# Substitutions in a minibinder against a restriction modification specificity subunit

The target was the restriction modification system DNA specificity subunit from Lactobacillus amylovorus.

Target sequence: MIKKFDEVFVDKTRLGKKIPKEEYKKKGKYIIIDQGKDKIAGFTDNEDGIFTDVPTIIFGDHTRIIKYIDKPFFLGADGVKVLKSKINNANYKYLYYALKAAYIPNTGYNRHFKWLKKVSINYPSFEKTKTNC

Starting binder sequence: QSSEMAEMMMEFLQQMFERALALMIRNGQSDDEELERFLKMFQRMQRLFQLFNGEMDEEEFLRELREELDEEEQ

The predicted pose of the binder on its target:
């Protein structure tokens, strides 16, 4: 069934704490996820404000990079959007690859979340029906 | 105009990708490496389609392909 972005996703960015870039450590208890190319931007020993509702999908507003995160994490400084699904028992692996396949225009150094929000996704049932192997 | 037809074809191709992706995941016959390879194949097809329709120039196409090949050597 084809669904609009806002029927599939909800922005939960406010539920995660942002760590300033100058506070990133090379080692630490918890990972930091930002909008950069590396899956993990750094580490922190901060205990308060960790985002725990995983798996989740991360969108880099300036970079258009999309990440699949399955461990609790802190947010990087800016540009990170944390996406959860409105779909009950959503298949986050499917949503991740479907979003990565969607076209988002590259408008240079600009915010791109507004274009991501215009994407539509076909979301089928993942419940196995009677086997047709 | 032909750009509208190109957009319709790209939407159709994306829907076909989504159906195939769903089948791969539903059947449990794909790990992350296989899904990533399938995605990259589709993205190369999208860029080729954009090149033929004049939506991507040759320099941009080659630059993106080079970046992708460099990532595979990692």
């Amino acid at each position: 069934m084809i669904k609009k972005f806002d029927e599939v996703f909800v922005d939960k960015t406010r539920l995660g704490k942002k760590i300033p870039k100058e506070e990133y450590k090379k080692k630490g208890k918890y990972i930091i996820i930002d909008q950069g190319k590396d899956k993990i931007a750094g580490f922190t020993d901060n205990e308060d404000g960790i985002f725990t509702d995983v798996p989740t999908i991360i969108f880099g507003d300036h970079t258009r990079i999309i990440k699949y995160i399955d461990k609790p994490f802190f947010l990087g400084a800016d540009g990170v959007k944390v996406l959860k699904s409105k779909i009950n028992n959503a298949n986050y692996k499917y949503l991740y690859y479907a979003l990565k396949a969607a076209y988002i225009p590259n408008t240079g150094y600009n915010r791109h979340f507004k274009w991501l929000k215009k994407v539509s996704i076909n979301y089928p049932s993942f419940e196995k029906t009677k086997t047709n192997c | 105009q032909s750009s509208e037809m190109a957009e319709m074809m790209m939407e159709f191709l994306q829907q076909m990708f989504e159906r195939a992706l769903a089948l791969m995941i539903r059947n449990g016959q794909s790990d992350d490496e296989e899904l990533e390879r399938f995605l990259k194949m589709f993205q190369r097809m999208q860029r080729l389609f954009q090149l033929f329709n004049g939506e991507m120039d040759e320099e941009e196409f080659l630059r993106e392909l080079r970046e992708e090949l460099d990532e595979e050597e990692q």

All structures and binding changes described here were computational predictions, not experimental observations.

## Trial 1: L21Q/E36W

L21Q/E36W replaced a first-helix leucine lying against target Y94, Y97 and A98, and a second-helix glutamate salt-bridged to target K100. The modelled complex appeared far less stable than that of the starting design, which remained the reference. No reliable pose emerged. Burying a polar amide and losing the charge pair may both have contributed.

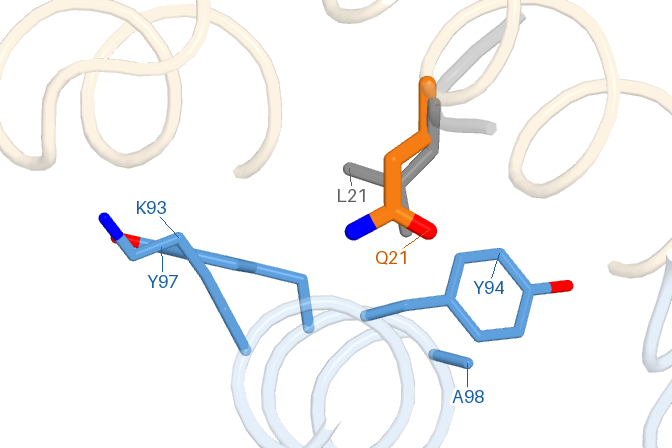
L21Q overlaid on the reference pose, with the old side chain gray, the new one orange, and target K93, Y94, Y97 and A98 blue. Throughout, dashed lines are the polar contacts of just the one model drawn; a bond that most other predictions lack is treated as absent in the text.

## Trial 2: L21F/E36R

L21F/E36R altered the same leucine beside the target tyrosines and the same partner of target K100. Predicted affinity fell sharply, and the binder could not be placed with confidence. Phenylalanine, although hydrophobic, may have fitted poorly, while arginine probably repelled the target lysine.

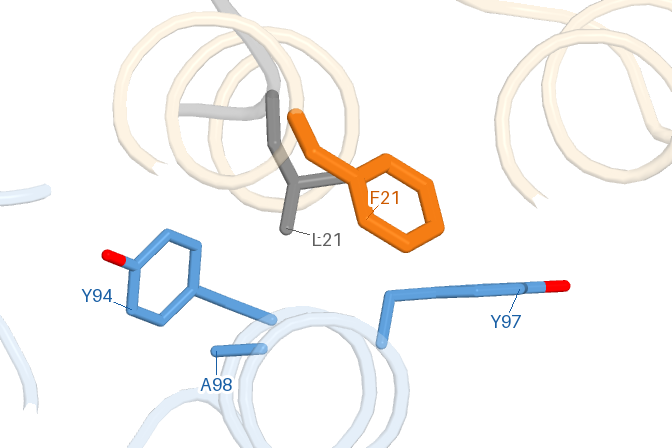
L21F overlaid on the reference pose beside target Y94, Y97 and A98.

## Trial 3: D32R/L39M

D32R/L39M changed the second helix, where D32 had paired with target K93 and made a backbone hydrogen bond to target Y97. Binder L39 had contacted target Y97, K100 and A101. Compared with the reference, the variant showed a large loss of predicted affinity. Its placement was uncertain. Charge reversal beside a lysine was a plausible cause, though methionine's effect could not be separated.

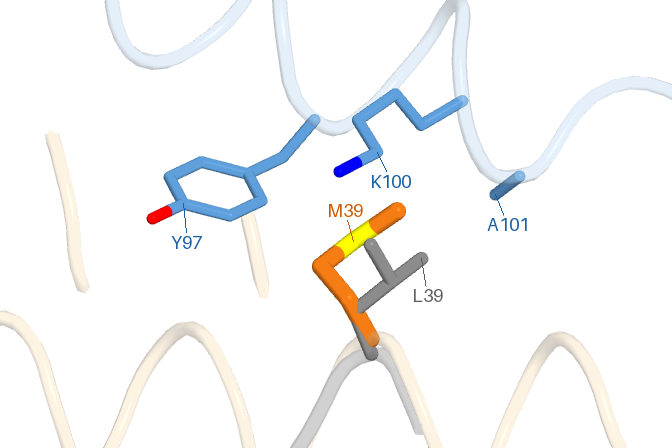
L39M overlaid on the reference pose beside target Y97, K100 and A101.

## Trial 4: E18D/L21R

E18D/L21R shortened a glutamate hydrogen-bonded to the target N122 backbone and replaced the leucine facing target Y94, Y97 and A98. The computed complex appeared much less stable than the reference and had no dependable pose. Aspartate may have lacked reach, and arginine probably suited the nonpolar patch poorly.

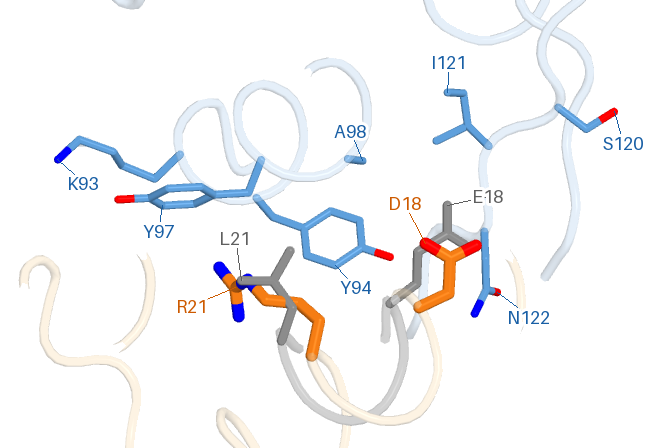
E18D/L21R with target Y94, Y97, A98, N122 and neighbouring residues.

## Trial 5: F17Q

F17Q removed a first-helix aromatic ring resting on target A101. With this substitution alone, predicted affinity dropped steeply. No well-defined binding arrangement remained, suggesting that the ring supplied important hydrophobic cover or supported the binder's own fold.

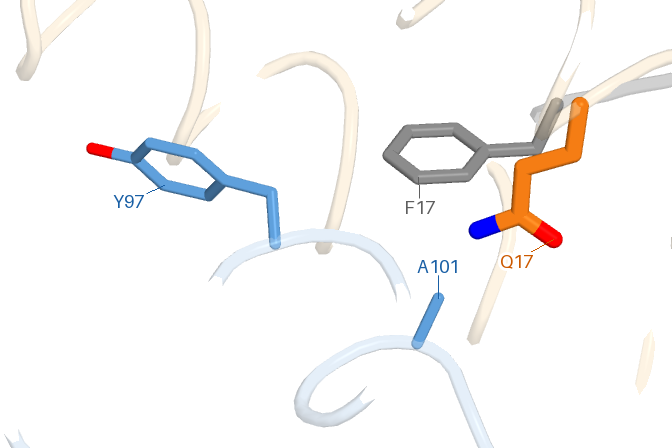
F17Q with target Y97 and A101.

## Trial 6: R26M/D32F

R26M/D32F replaced a first-helix arginine hydrogen-bonded to the target S125 backbone and the aspartate paired with target K93. Relative to the reference, the binder showed a gain in predicted affinity, and both substitutions were carried forward.

Binder M26 met target F126, while F32 lay against target Y68, K93 and Y97 and kept the backbone hydrogen bond to the last. Binder S30 gained a backbone hydrogen bond to target K93. Covering aromatic surface apparently outweighed the lost polar contacts, although neither substitution could be credited alone.

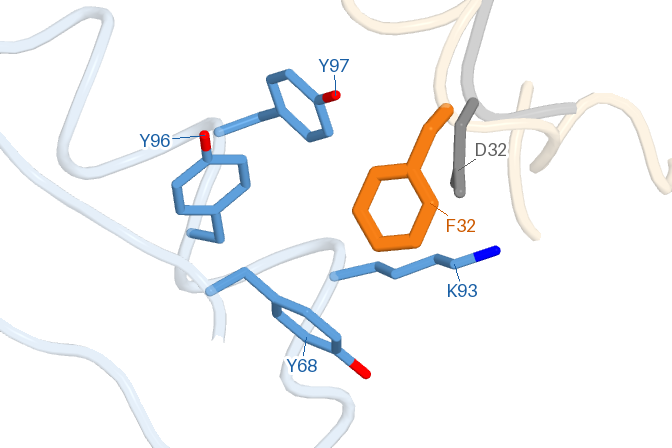
D32F with target Y68, K93, Y96 and Y97.

## Trial 7: L39I

L39I moved the branch point of the side chain touching target Y97, K100 and A101. The modelled complex appeared about as stable as the reference, which was retained. Isoleucine kept the same partners, suggesting that either isomer fitted. Binder M26 gained contact with target K128, while binder A22 lost target P124 and F126.

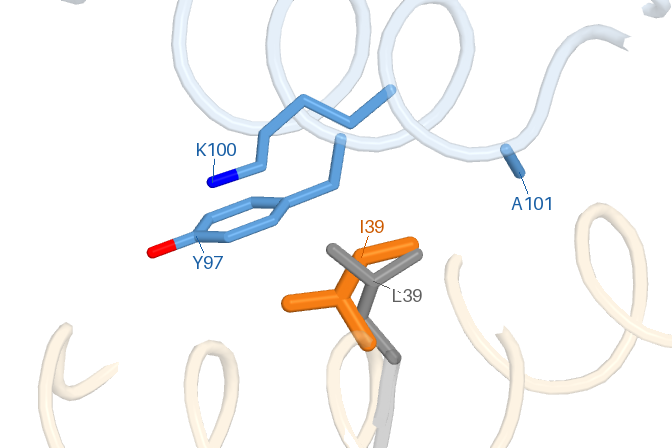
L39I with target Y97, K100 and A101.

## Trial 8: L21K/E36D

L21K/E36D replaced the leucine against target Y94, Y97 and A98 and shortened E36, which in this reference engaged target Y97 as well as K100. Predicted affinity declined sharply, and no credible pose was found. Lysine was probably costly to bury, and aspartate may have been too short despite keeping the charge.

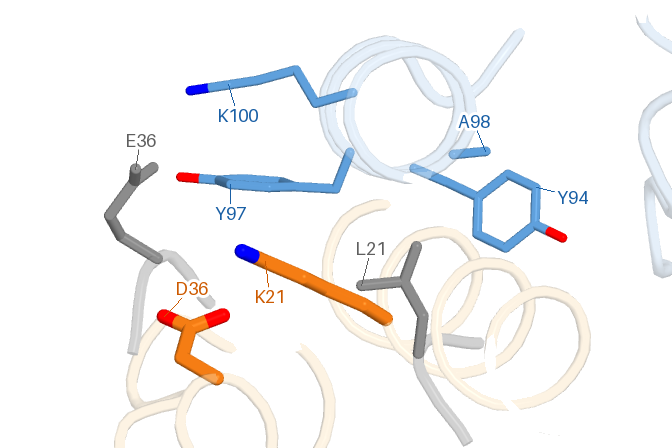
L21K/E36D overlaid on the reference pose beside target Y94, Y97, A98 and K100.

## Trial 9: F32V/E36L

F32V/E36L removed the ring contacting target Y68, K93 and Y97 and the carboxylate bonded to target Y97 and K100. Against the reference, the variant showed a large loss of computed affinity. The binder shifted, placing V32 on target F126 and L36 on target Y97, while binder L21 and A22 lost some packing. Hydrophobicity alone apparently could not replace the ring's breadth and the glutamate's polar bonds.

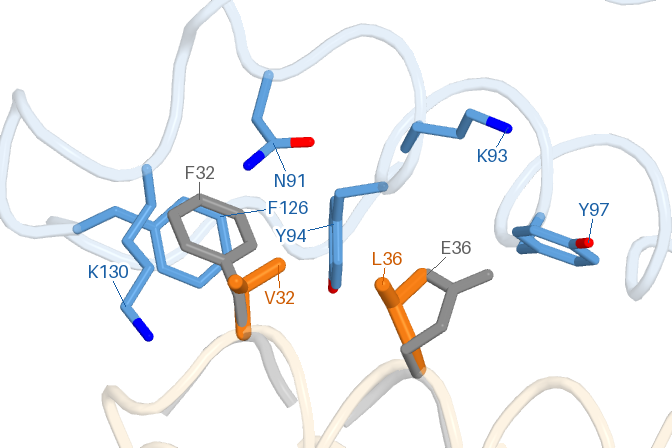
F32V/E36L near target K93, Y97 and F126, with the reference binder overlaid on the new pose.

## Trial 10: E18Q

E18Q neutralized the glutamate that touched target N122 and bonded to its backbone. The modelled complex appeared more stable, and this variant became the reference. Binder Q18 contacted target A98 and hydrogen-bonded to the backbones of target S120 and N122, although binder E36 lost its packing against target Y97. An amide both donates and accepts hydrogen bonds, which probably matched this strand better than a carboxylate did.

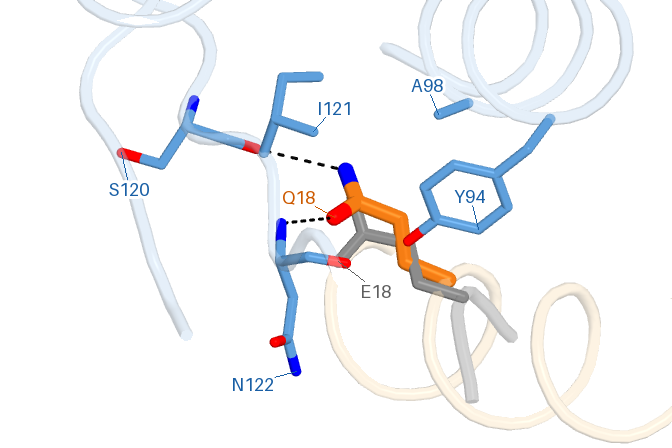
E18Q with target Y94, A98, S120, I121 and N122.

## Trial 11: E11D/F32L

E11D/F32L changed a first-helix glutamate with no persistent target contact and the ring against target Y68, K93 and Y97. Predicted affinity fell. Binder D11 remained unengaged, and L32 retained target K93 and Y97 but lost target Y68 and the backbone hydrogen bond. Binder L35 also lost target K93. These changes pointed to F32L as the likelier cause, without isolating it.

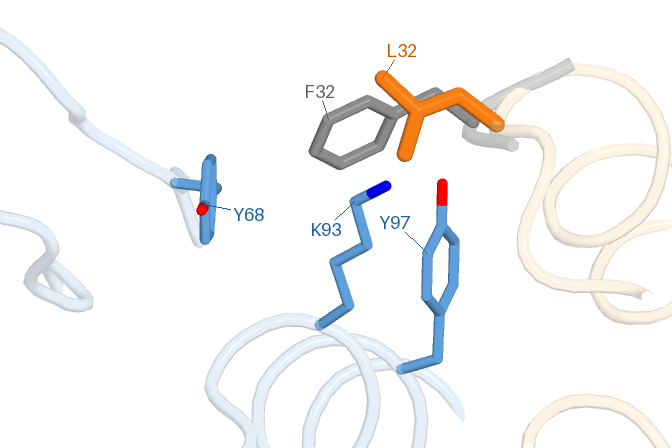
F32L with target Y68, K93 and Y97.

## Trial 12: M10Q

M10Q replaced a first-helix methionine that only grazed target Y103. Compared with the reference, predicted affinity was essentially unchanged, and the substitution was not kept. Glutamine sat more fully against that tyrosine, but this probably peripheral contact seemed to add little.

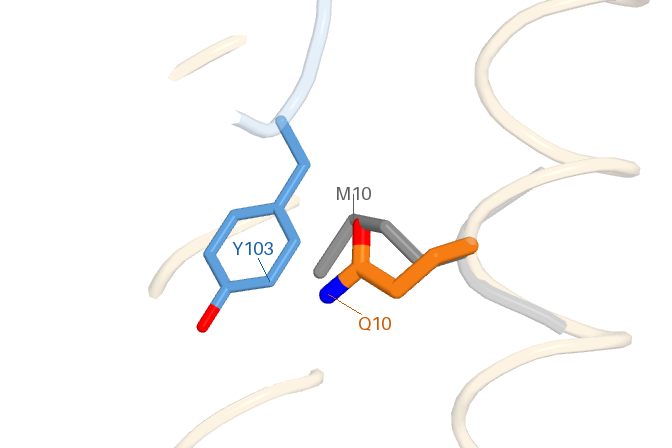
M10Q with target Y103.

## Trial 13: L21N/E36K

L21N/E36K replaced the leucine contacting target Y94, Y97 and A98 and the glutamate bonded to target Y97 and K100. The computed complex appeared far less stable than the reference, and its geometry was unresolved. Lost nonpolar packing and repulsion between lysines were both plausible causes.

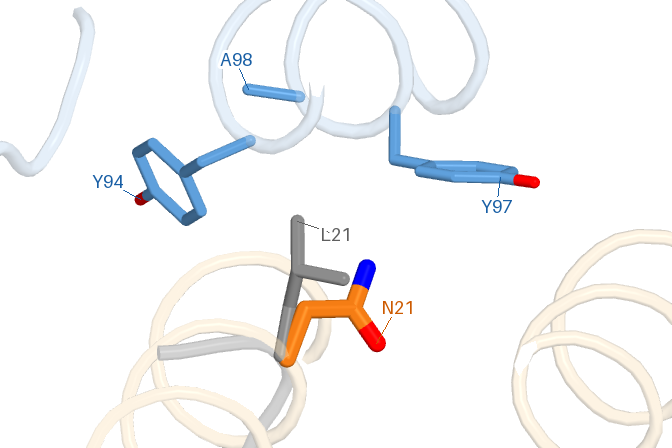
L21N with target Y94, Y97 and A98.

## Trial 14: Q18L/F32D

Q18L/F32D removed the amide bonded to target S120 and N122 and the ring against target Y68, K93 and Y97. Expected affinity fell steeply. Binder L18 touched target Y94 and A98, D32 regained its salt bridge to target K93, and binder Q15 bonded to target N122. However, binder S30 and L35 lost target K93, and binder L21 lost target A98. The new contacts apparently could not repay the missing backbone bonds and aromatic packing.

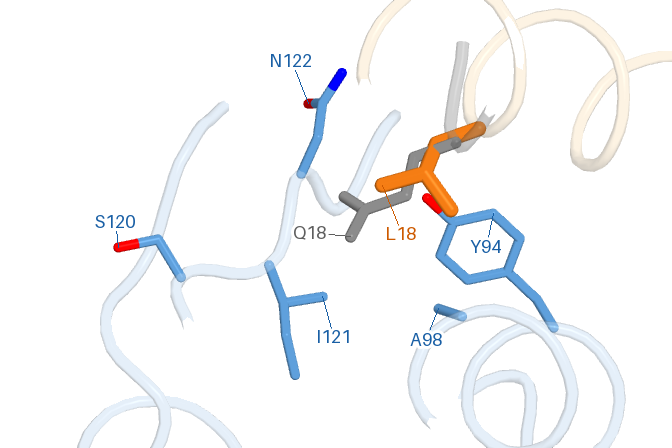
Q18L with target Y94, A98, S120, I121 and N122.

## Trial 15: Q15A/E36I

Q15A/E36I trimmed a glutamine that brushed target I2, S120 and N122 and replaced the glutamate bonded to target Y97 and K100. Relative to the reference, the binder showed a large loss of predicted affinity. In a shifted pose, A15 had no lasting contact and I36 scarcely reached target Y97. Binder S30 lost its bond to target K93, and F32 lost target Y68 and K93. Removing the glutamate may have unseated the second helix, though Q15A could also have contributed.

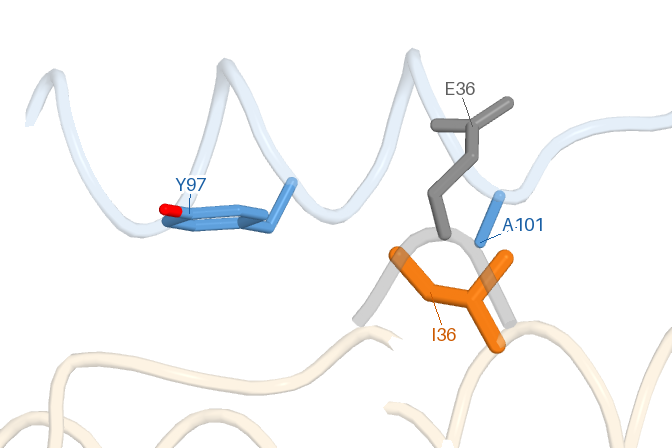
E36I near target Y97 and A101, with the reference binder overlaid on the new pose.

## Trial 16: Q14Y/Q50L

Q14Y/Q50L replaced a first-helix glutamine in light contact with target A101, A102 and Y103 and a second-helix glutamine resting on target Y103. The modelled complex appeared more stable than the reference, and both substitutions were kept. Binder Y14 covered target A98, A101 and A102 and hydrogen-bonded to the A98 backbone, while L50 stayed on target Y103. Tyrosine may have filled the space above the small alanines, and leucine may have suited the aromatic ring, but their contributions were not separated.

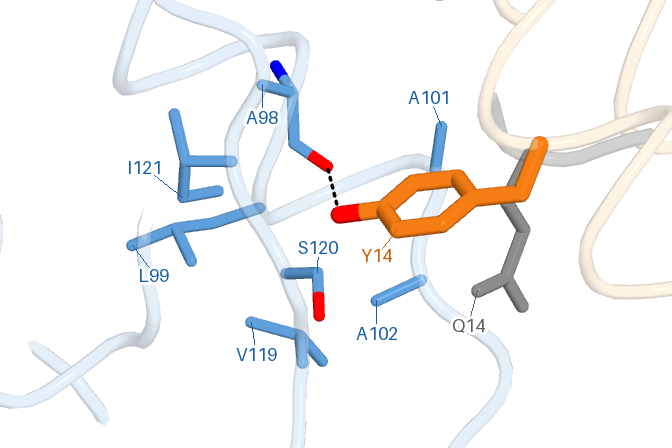
Q14Y with target A98, A101, A102 and neighbouring residues.

## Final design and interface preferences

The best design carried Q14Y/E18Q/R26M/D32F/Q50L. It was predicted to bind far better than the starting design, with a confidently modelled interface.

Final binder sequence: QSSEMAEMMMEFLYQMFQRALALMIMNGQSDFEELERFLKMFQRMQRLFLLFNGEMDEEEFLRELREELDEEEQ

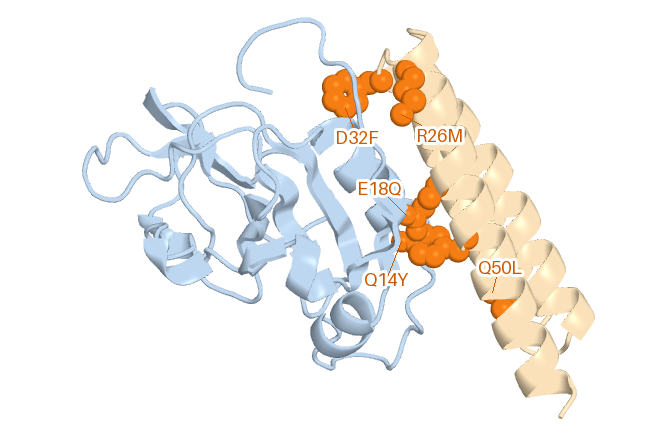
The final complex, with the target pale blue, the binder pale orange, and side chains differing from the start as orange spheres.

The predictions favored a hydrophobic binder face against the target helix spanning K93 to A101, with phenylalanine at binder position 17, leucine at 21, and leucine or isoleucine at 39. Around this core, they favored designs with F32 reaching target Y68, M26 on target F126, Y14 over the target alanines and L50 on target Y103, although each entered as part of a pair. The preferred polar contacts were binder Q18 to the target S120 and N122 backbones, and binder E36 to target Y97 and K100.

The predictions argued against glutamine at binder position 17, smaller or charged replacements for F32, and loss of the Q18 amide. Every variant altering binder L21 or E36 was predicted to bind far worse. Neither was changed alone, but the results favored keeping both.